The target is an HTH LytTR-type domain-containing protein from Eubacteriales: MKLQIEHCPGEVQVTVRGPEDSAELQTIVALLQSESDRMWLLNEQQETVAVSPRDILWAEMVEDKVFVYTAGSVCRAPFSLAALELRWGVLGLFRCGKSTVVNLNAVQSLHSRPGGRIEALLPTGEKILISRRYAPALREKLQGGYEG

The starting design is a 94-residue minibinder: SSFMGILEEFIEALKKAGGDKEKGIELFHEYFDKAAELYEEEAKRNANKAFNDIFQALNWMLFALDEATGLTKEEKEALDEKILDLLKEMEKAQ

Modelled complex:
Amino acid sequence: MKLQIEHCPGEVQVTVRGPEDSAELQTIVALLQSESDRMWLLNEQQETVAVSPRDILWAEMVEDKVFVYTAGSVCRAPFSLAALELRWGVLGLFRCGKSTVVNLNAVQSLHSRPGGRIEALLPTGEKILISRRYAPALREKLQGGYEG
Amino acid sequence: SSFMGILEEFIEALKKAGGDKEKGIELFHEYFDKAAELYEEEAKRNANKAFNDIFQALNWMLFALDEATGLTKEEKEALDEKILDLLKEMEKAQ
Repeated sequence: MKLQIEHCPGEVQVTVRGPEDSAELQTIVALLQSESDRMWLLNEQQETVAVSPRDILWAEMVEDKVFVYTAGSVCRAPFSLAALELRWGVLGLFRCGKSTVVNLNAVQSLHSRPGGRIEALLPTGEKILISRRYAPALREKLQGGYEG
Repeated sequence: SSFMGILEEFIEALKKAGGDKEKGIELFHEYFDKAAELYEEEAKRNANKAFNDIFQALNWMLFALDEATGLTKEEKEALDEKILDLLKEMEKAQ
């Protein structure tokens, strides 16, 4: 990959050149789109904020309300956990329980638990339980890395 | 024009309607159509981003309408079904 940086006035522009079917090109384009595909959430001050899906650690439903957690904040979302997974699953959001979604890209470590379950440790010290039903899919996704 | 701009304009129009549910629902349909029109143009440039943005704008519009006017369960379900129908149609076109 060649990186060229030019300093000029105006909006930041990115041009990606390469073969259309290149896996490297497709990966770069996906990363750039994820930077522009922010989630519109409600913060603790009831203000609308834009949050990158990459900054999300996990989400949960409590009494029919959806809360999304980052390292420094808690936000409320106007959509379901199913909608989160459907829309942003490609960016790492994984349904790991009835009322829980975890960002697989944020998981620091995994620990086996009785009953074929897995415990995921997040950077905040949060421990998210992945049910037996989801454990094989979780292992497969964490096994595959993108080397660039 | 942008999807965030459509949402902001809808919220402002909703405030001017002063909690009138019938007017709020009328505004929802008007801005729903505006969002659908914008999607047709934006999807030509970036279908993934356009879908993401309209998904969020429409769900936030319904949230704001319910907050401002207190929709019944039947009204919420009808408008949610309208959103879902559009999103399914857009997904098939991709």

The site on the target combines a largely hydrophobic surface (Trp40, Leu41, Leu42, Pro78, Phe79, Ala82, Ala83, Leu86, Trp88) with charged residues, including Asp37, Arg76 and Arg87. The binder meets it mainly through helix 3. All structures and effects on binding are computational predictions, not measurements.

Each variant is made from the baseline, the best design so far. Residues below belong to the binder unless marked as the target's.

## Variant 1: Asn48Gln/Asn52Thr

In helix 3, Asn48 grazes target Gln33 and Arg87, while Asn52 contacts target Asp37 and hydrogen-bonds to target Arg87. Swapped into the baseline, Asn48Gln/Asn52Thr is predicted to impair binding and is dropped. Both new residues hydrogen-bond to target Asp37, and Thr52 keeps the bond to target Arg87 but no longer rests against it. That lost packing may outweigh the added bonds.

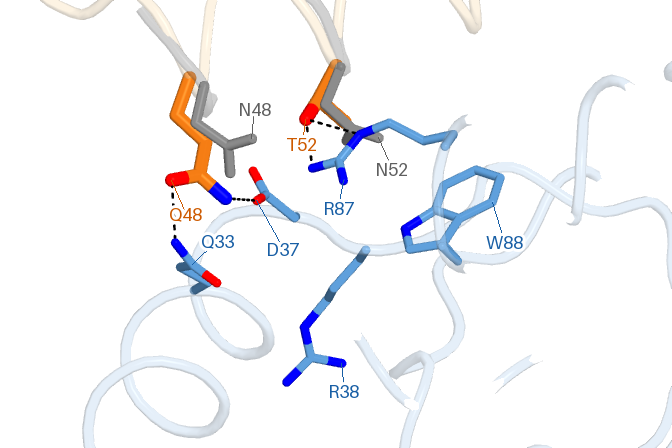
Asn48Gln/Asn52Thr near target Gln33, Asp37 and Arg87, with old side chains gray, new ones orange and target residues blue. The close-ups each come from a single predicted structure, whose polar contacts are dashed; the text follows the consensus of the predictions, so the two can differ.

## Variant 2: Asn59Ser/Glu91Leu

Asn59 in helix 3 has no stable target contact, and Glu91 in helix 4 only brushes target Leu86. Predicted affinity after Asn59Ser/Glu91Leu stands above that of the baseline, and both mutations are kept. Ser59 fits against target Pro78 and Phe79, while Leu91 and the unchanged Leu87 cover target Leu86. Either the compact serine or the added hydrophobic burial could be responsible.

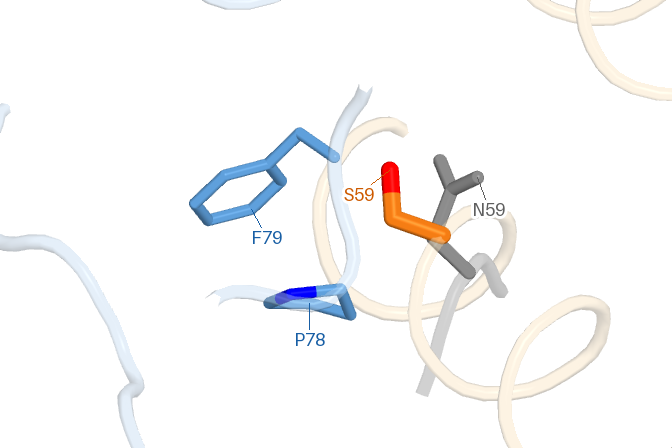
Asn59Ser beside target Pro78 and Phe79.

## Variant 3: His29Tyr/Gln56Asn

His29 in helix 2 lies outside the interface. Gln56 in helix 3 hydrogen-bonds to the target backbone at Arg38 and Trp40 and contacts target Met39 and Trp40. With His29Tyr/Gln56Asn in place, modelled engagement improves, giving a new baseline. Asn56 keeps both backbone bonds but leaves target Met39, and Asn52 loses contact with target Ser36 and Arg87. These contacts do not explain the gain.

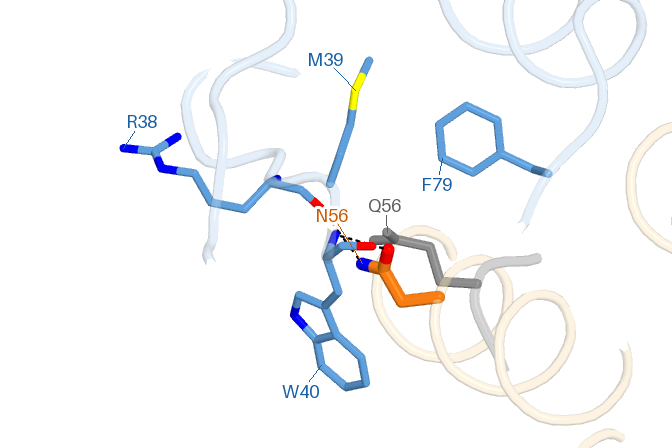
Gln56Asn with target Arg38, Met39 and Trp40.

## Variant 4: Asn52Leu/Glu67Ala

Asn52 now touches target Asp37 and bonds to the backbone of target Arg38. Further along helix 3, Glu67 forms a salt bridge with target Arg76. For this binder, Asn52Leu/Glu67Ala is predicted to hinder binding greatly and is discarded. Leu52 meets target Asp37 and Trp88, the bridge disappears, and Asp80 loses its bond to target Ser80. Placing a nonpolar side chain against a carboxylate may contribute.

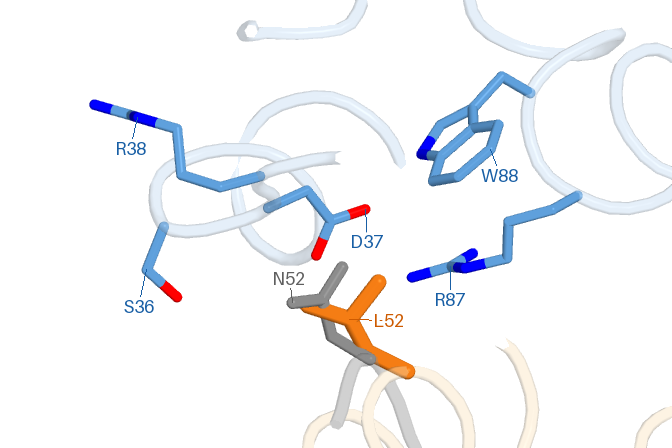
Asn52Leu among target Asp37, Arg38 and Trp88.

## Variant 5: Met4Pro/Asn48Tyr

Met4 in helix 1 rests on target Trp40, and Asn48 on target Gln33. Introducing Met4Pro/Asn48Tyr impairs computed binding, so the baseline stands. Both contacts persist, and Tyr48 adds a hydrogen bond to target Gln33. The interface offers no clear cause, although proline may disturb helix 1.

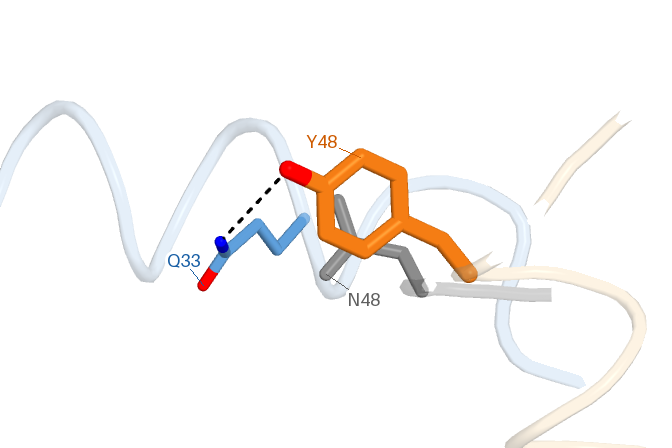
Asn48Tyr beside target Gln33.

## Variant 6: Asn56Phe/Ser59Met

Asn56 bonds to the target backbone at Arg38 and Trp40, and Ser59 sits against target Pro78 and Phe79. Expected affinity after Asn56Phe/Ser59Met falls below the baseline's, and neither mutation is kept. Phe56 spreads over target Arg38, Met39, Trp40 and Trp88 without those bonds, while Met59 reaches target Phe79 and Ala83. Extra bulk probably compensates poorly for the lost polar pairing.

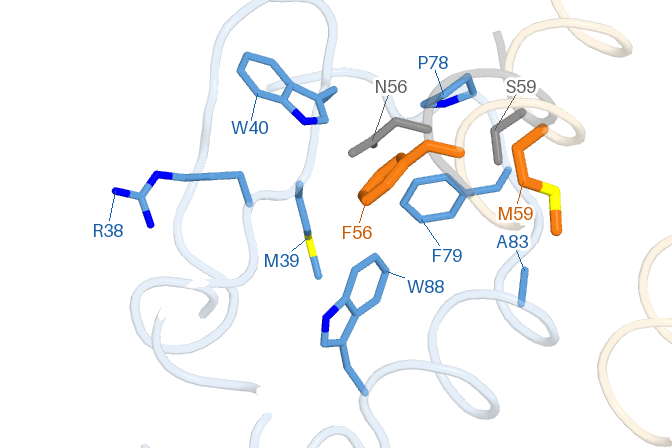
Asn56Phe/Ser59Met with target Arg38, Trp40, Phe79, Ala83 and Trp88.

## Variant 7: Asn48Lys

Asn48 lies against target Gln33. With Asn48Lys in place, the binder is predicted to engage the target better, and this becomes the baseline. Lys48 forms a salt bridge with target Asp37. Asn52 trades target Asp37 and Arg38 for target Arg87, which Phe55 also contacts, and Met4 leaves target Trp40. Charge pairing is the likely benefit, perhaps aided by this rearrangement.

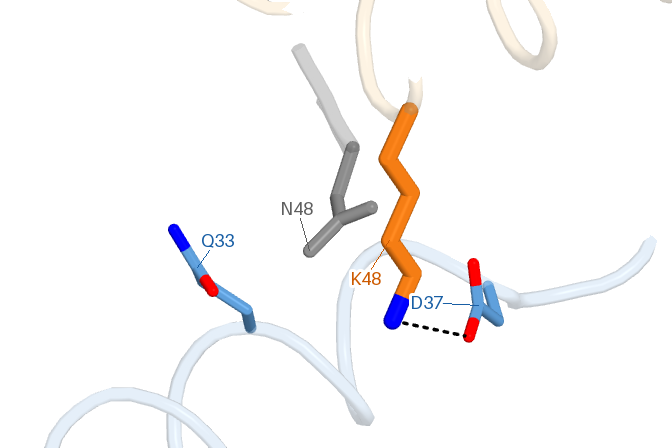
Asn48Lys with target Gln33 and Asp37.

## Variant 8: Ser59Ile/Trp60Tyr

Ser59 touches target Pro78, and neighboring Trp60 spans target Trp40, Leu41, Leu42 and Pro78. Ser59Ile/Trp60Tyr severely hinders modelled binding and is dropped. Ile59 contacts target Phe79, which Phe55 loses, and Tyr60 reaches neither target leucine. The smaller ring probably leaves hydrophobic surface uncovered, though crowding by the branched isoleucine may also matter.

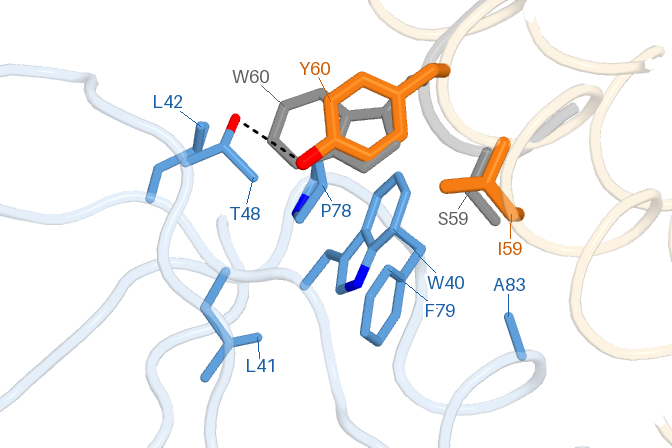
Ser59Ile/Trp60Tyr with target Trp40, Leu41, Leu42, Pro78 and Phe79.

## Variant 9: Asn52Gln/Glu67Asn

Asn52 hydrogen-bonds to target Asp37 and Arg87, and Glu67 pairs with target Arg76. Swapped into the baseline, Asn52Gln/Glu67Asn leaves predicted binding about the same and is not adopted. Gln52 lies against target Arg87 without either bond, and Asn67 has no stable partner. Unless the mutations offset each other, the salt bridge seems dispensable, so its loss alone is unlikely to explain variant 4.

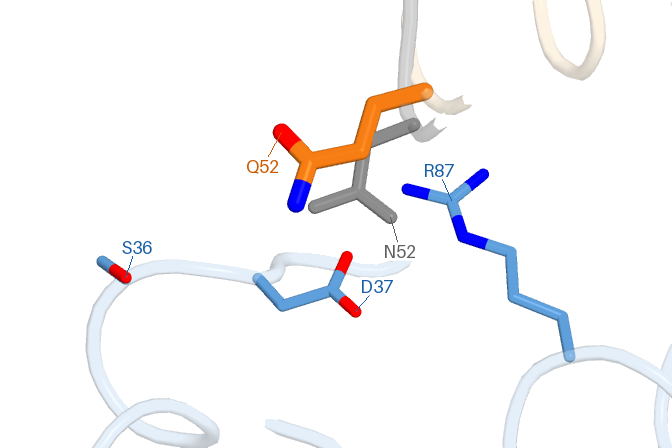
Asn52Gln near target Ser36, Asp37 and Arg87.

## Variant 10: Phe51Val

Phe51 in helix 3 makes only glancing contact with target Arg87. Computed affinity after Phe51Val is roughly level with that of the baseline, which is retained. Val51 loses the contact and the binder shifts, returning Met4 to target Trp40 and breaking the Glu67 bridge. The aromatic ring appears to contribute little.

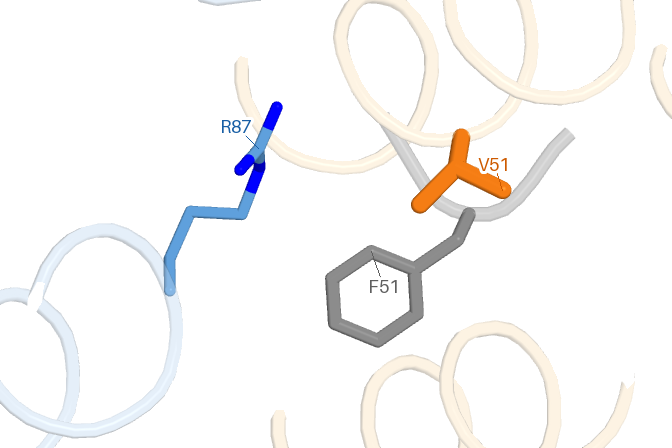
Phe51Val beside target Arg87.

## Variant 11: Thr72Ser

Thr72 sits in the loop between helices 3 and 4, with no lasting target contact. With Thr72Ser in place, the target is expected to be engaged about as well as before, and the baseline is unchanged. Ser72 is also clear of the target, which probably explains why this conservative mutation is tolerated.

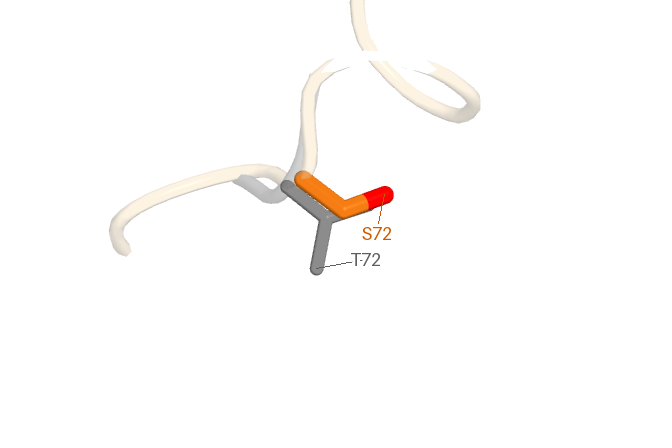
Thr72Ser, with no target residue close enough to draw.

## Variant 12: Asn46Thr/Leu84Phe

Asn46 is a loop residue outside the interface, whereas Leu84 in helix 4 covers target Ala82 and Ala83. Asn46Thr/Leu84Phe is predicted to hinder binding greatly and is rejected. Thr46 gains no partner, Phe84 moves to target Leu86, and the binder shifts, losing contacts with target Arg87. The ring may fit poorly over the alanines, but a loop effect cannot be excluded.

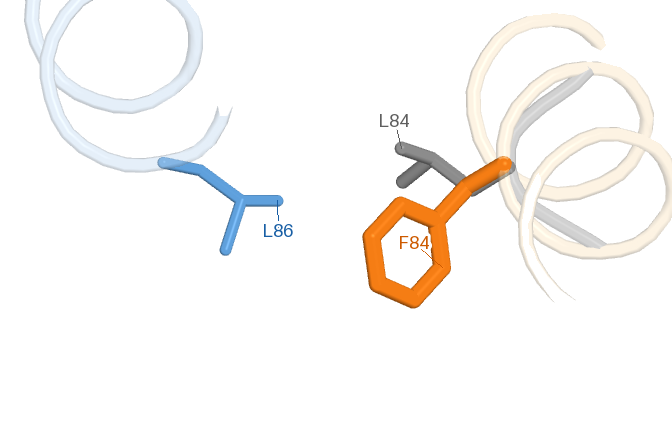
Leu84Phe near target Leu86, with the old binder overlaid on the new pose.

## Variant 13: Asn46Asp/Leu84Gln

The same positions change again: Asn46, free of the target, and Leu84, on target Ala82 and Ala83. Introducing Asn46Asp/Leu84Gln sharply impairs modelled binding, and the pair is dropped. Asp46 remains unengaged, Gln84 merely skims target Leu86, and Phe55 loses target Ala83 as the binder shifts. Both variants at these positions suggest that leucine's fit on the alanines steadies the interface, although neither isolates it.

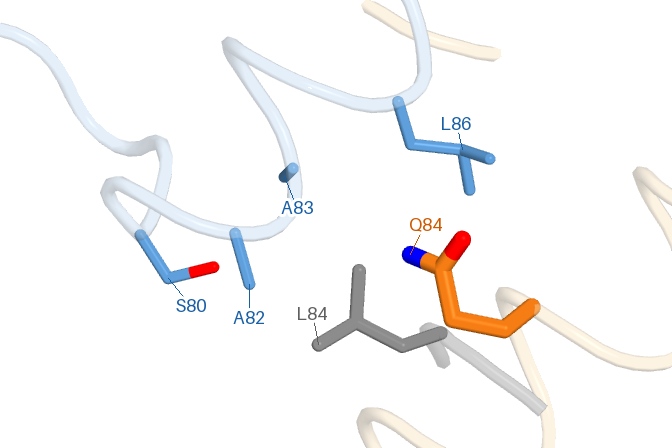
Leu84Gln with target Ala82, Ala83 and Leu86.

## Variant 14: Leu87Met

Leu87 in helix 4 presses against target Leu86. Predicted affinity after Leu87Met stands below that of the baseline, so leucine stays. Met87 scarcely reaches target Leu86, and Asn52 and Asn56 each lose an interaction with target Arg87. Flexible methionine probably fills this space less snugly than branched leucine.

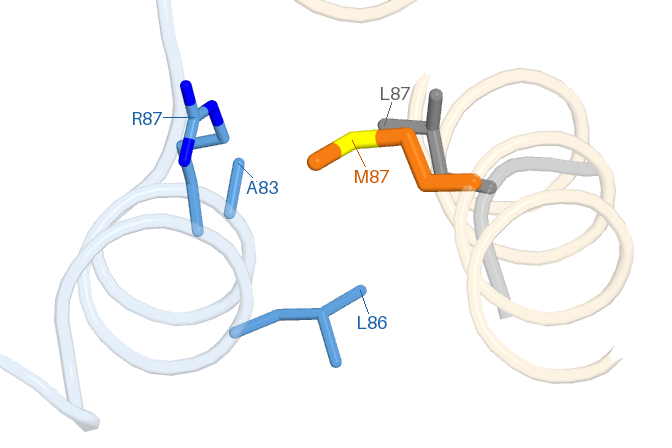
Leu87Met near target Ala83, Leu86 and Arg87.

## Variant 15: Ile11Lys/Met90Ile

Neither Ile11 in helix 1 nor Met90 in helix 4 consistently touches the target. With Ile11Lys/Met90Ile in place, computed engagement is better than the baseline's, and both mutations are kept. The new residues also lack stable target contacts, so the interface leaves the gain unexplained. An indirect effect on the binder's fold is possible.

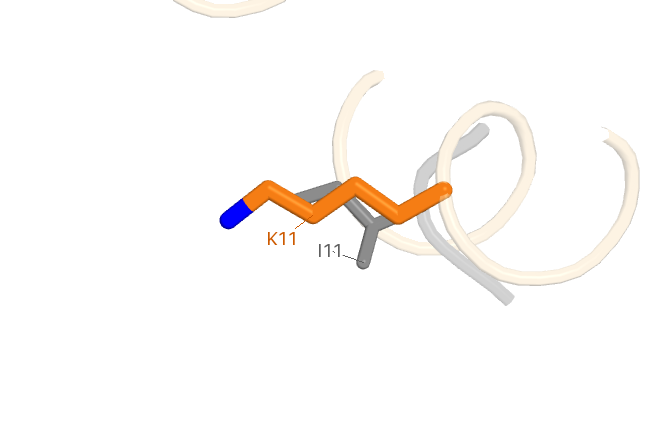
Ile11Lys, with no target residue near enough to show.

## Variant 16: Lys48Arg/Glu67Leu

Lys48 contacts target Gln33 and pairs with target Asp37, while Glu67 pairs with target Arg76. For this binder, Lys48Arg/Glu67Leu is expected to hinder binding severely and is discarded. Arg48 keeps its salt bridge but moves from target Gln33 to target Ser36. Leu67 has no partner, and Phe63 loses target Leu42. Since the Asn67 variant is tolerated and the Ala67 variant is not, polarity at 67 may matter more than charge, though each carries a second mutation.

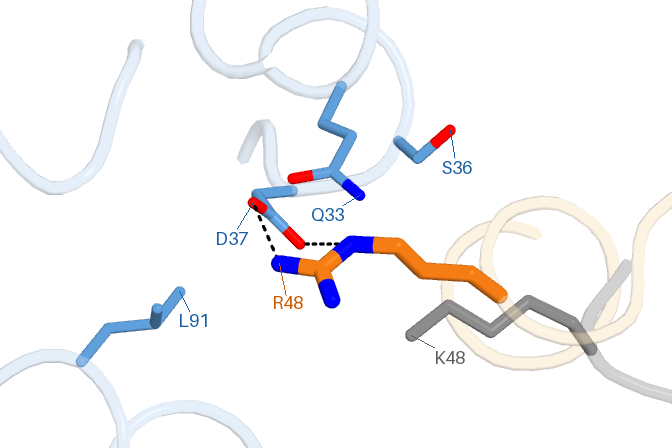
Lys48Arg with target Gln33, Ser36 and Asp37.

## Final design and target preferences

The best design is variant 15, which carries Ile11Lys/His29Tyr/Asn48Lys/Gln56Asn/Asn59Ser/Met90Ile/Glu91Leu and is predicted to bind far better than the starting design: SSFMGILEEFKEALKKAGGDKEKGIELFYEYFDKAAELYEEEAKRNAKKAFNDIFNALSWMLFALDEATGLTKEEKEALDEKILDLLKEILKAQ

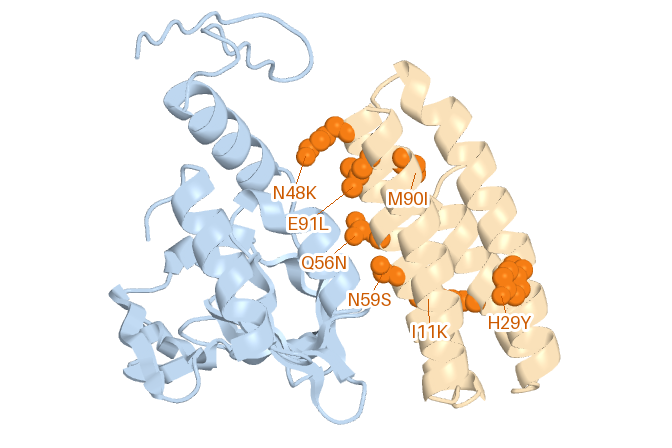
The final complex, with the target pale blue, the binder pale orange and side chains that differ from the start as orange spheres.

The predictions favor an aromatic core on helix 3: Phe55 against target Phe79, Ala83, Arg87 and Trp88, Trp60 across target Trp40, Leu41, Leu42 and Pro78, and Phe63 on target Leu42, Arg76 and Pro78. Around it they favor compact polar residues, with Asn52 and Asn56 hydrogen-bonding to target Arg87 and Ser59 beside target Pro78. Lys48, opposite target Asp37, is the only predicted gain traced to a single mutation, and position 67 appears best kept polar near target Arg76.

On helix 4 they favor leucines, with Leu84 over target Ala82 and Ala83, and Leu87 and Leu91 around target Leu86. Positions 51 and 72 tolerate the smaller residues tried.

The predictions disfavor methionine at 87. On the less certain evidence of paired mutations, they also argue against bulky hydrophobic residues at 56 and 59, a smaller ring at 60, nonpolar residues at 52 and 67, proline at 4, and phenylalanine or glutamine at 84.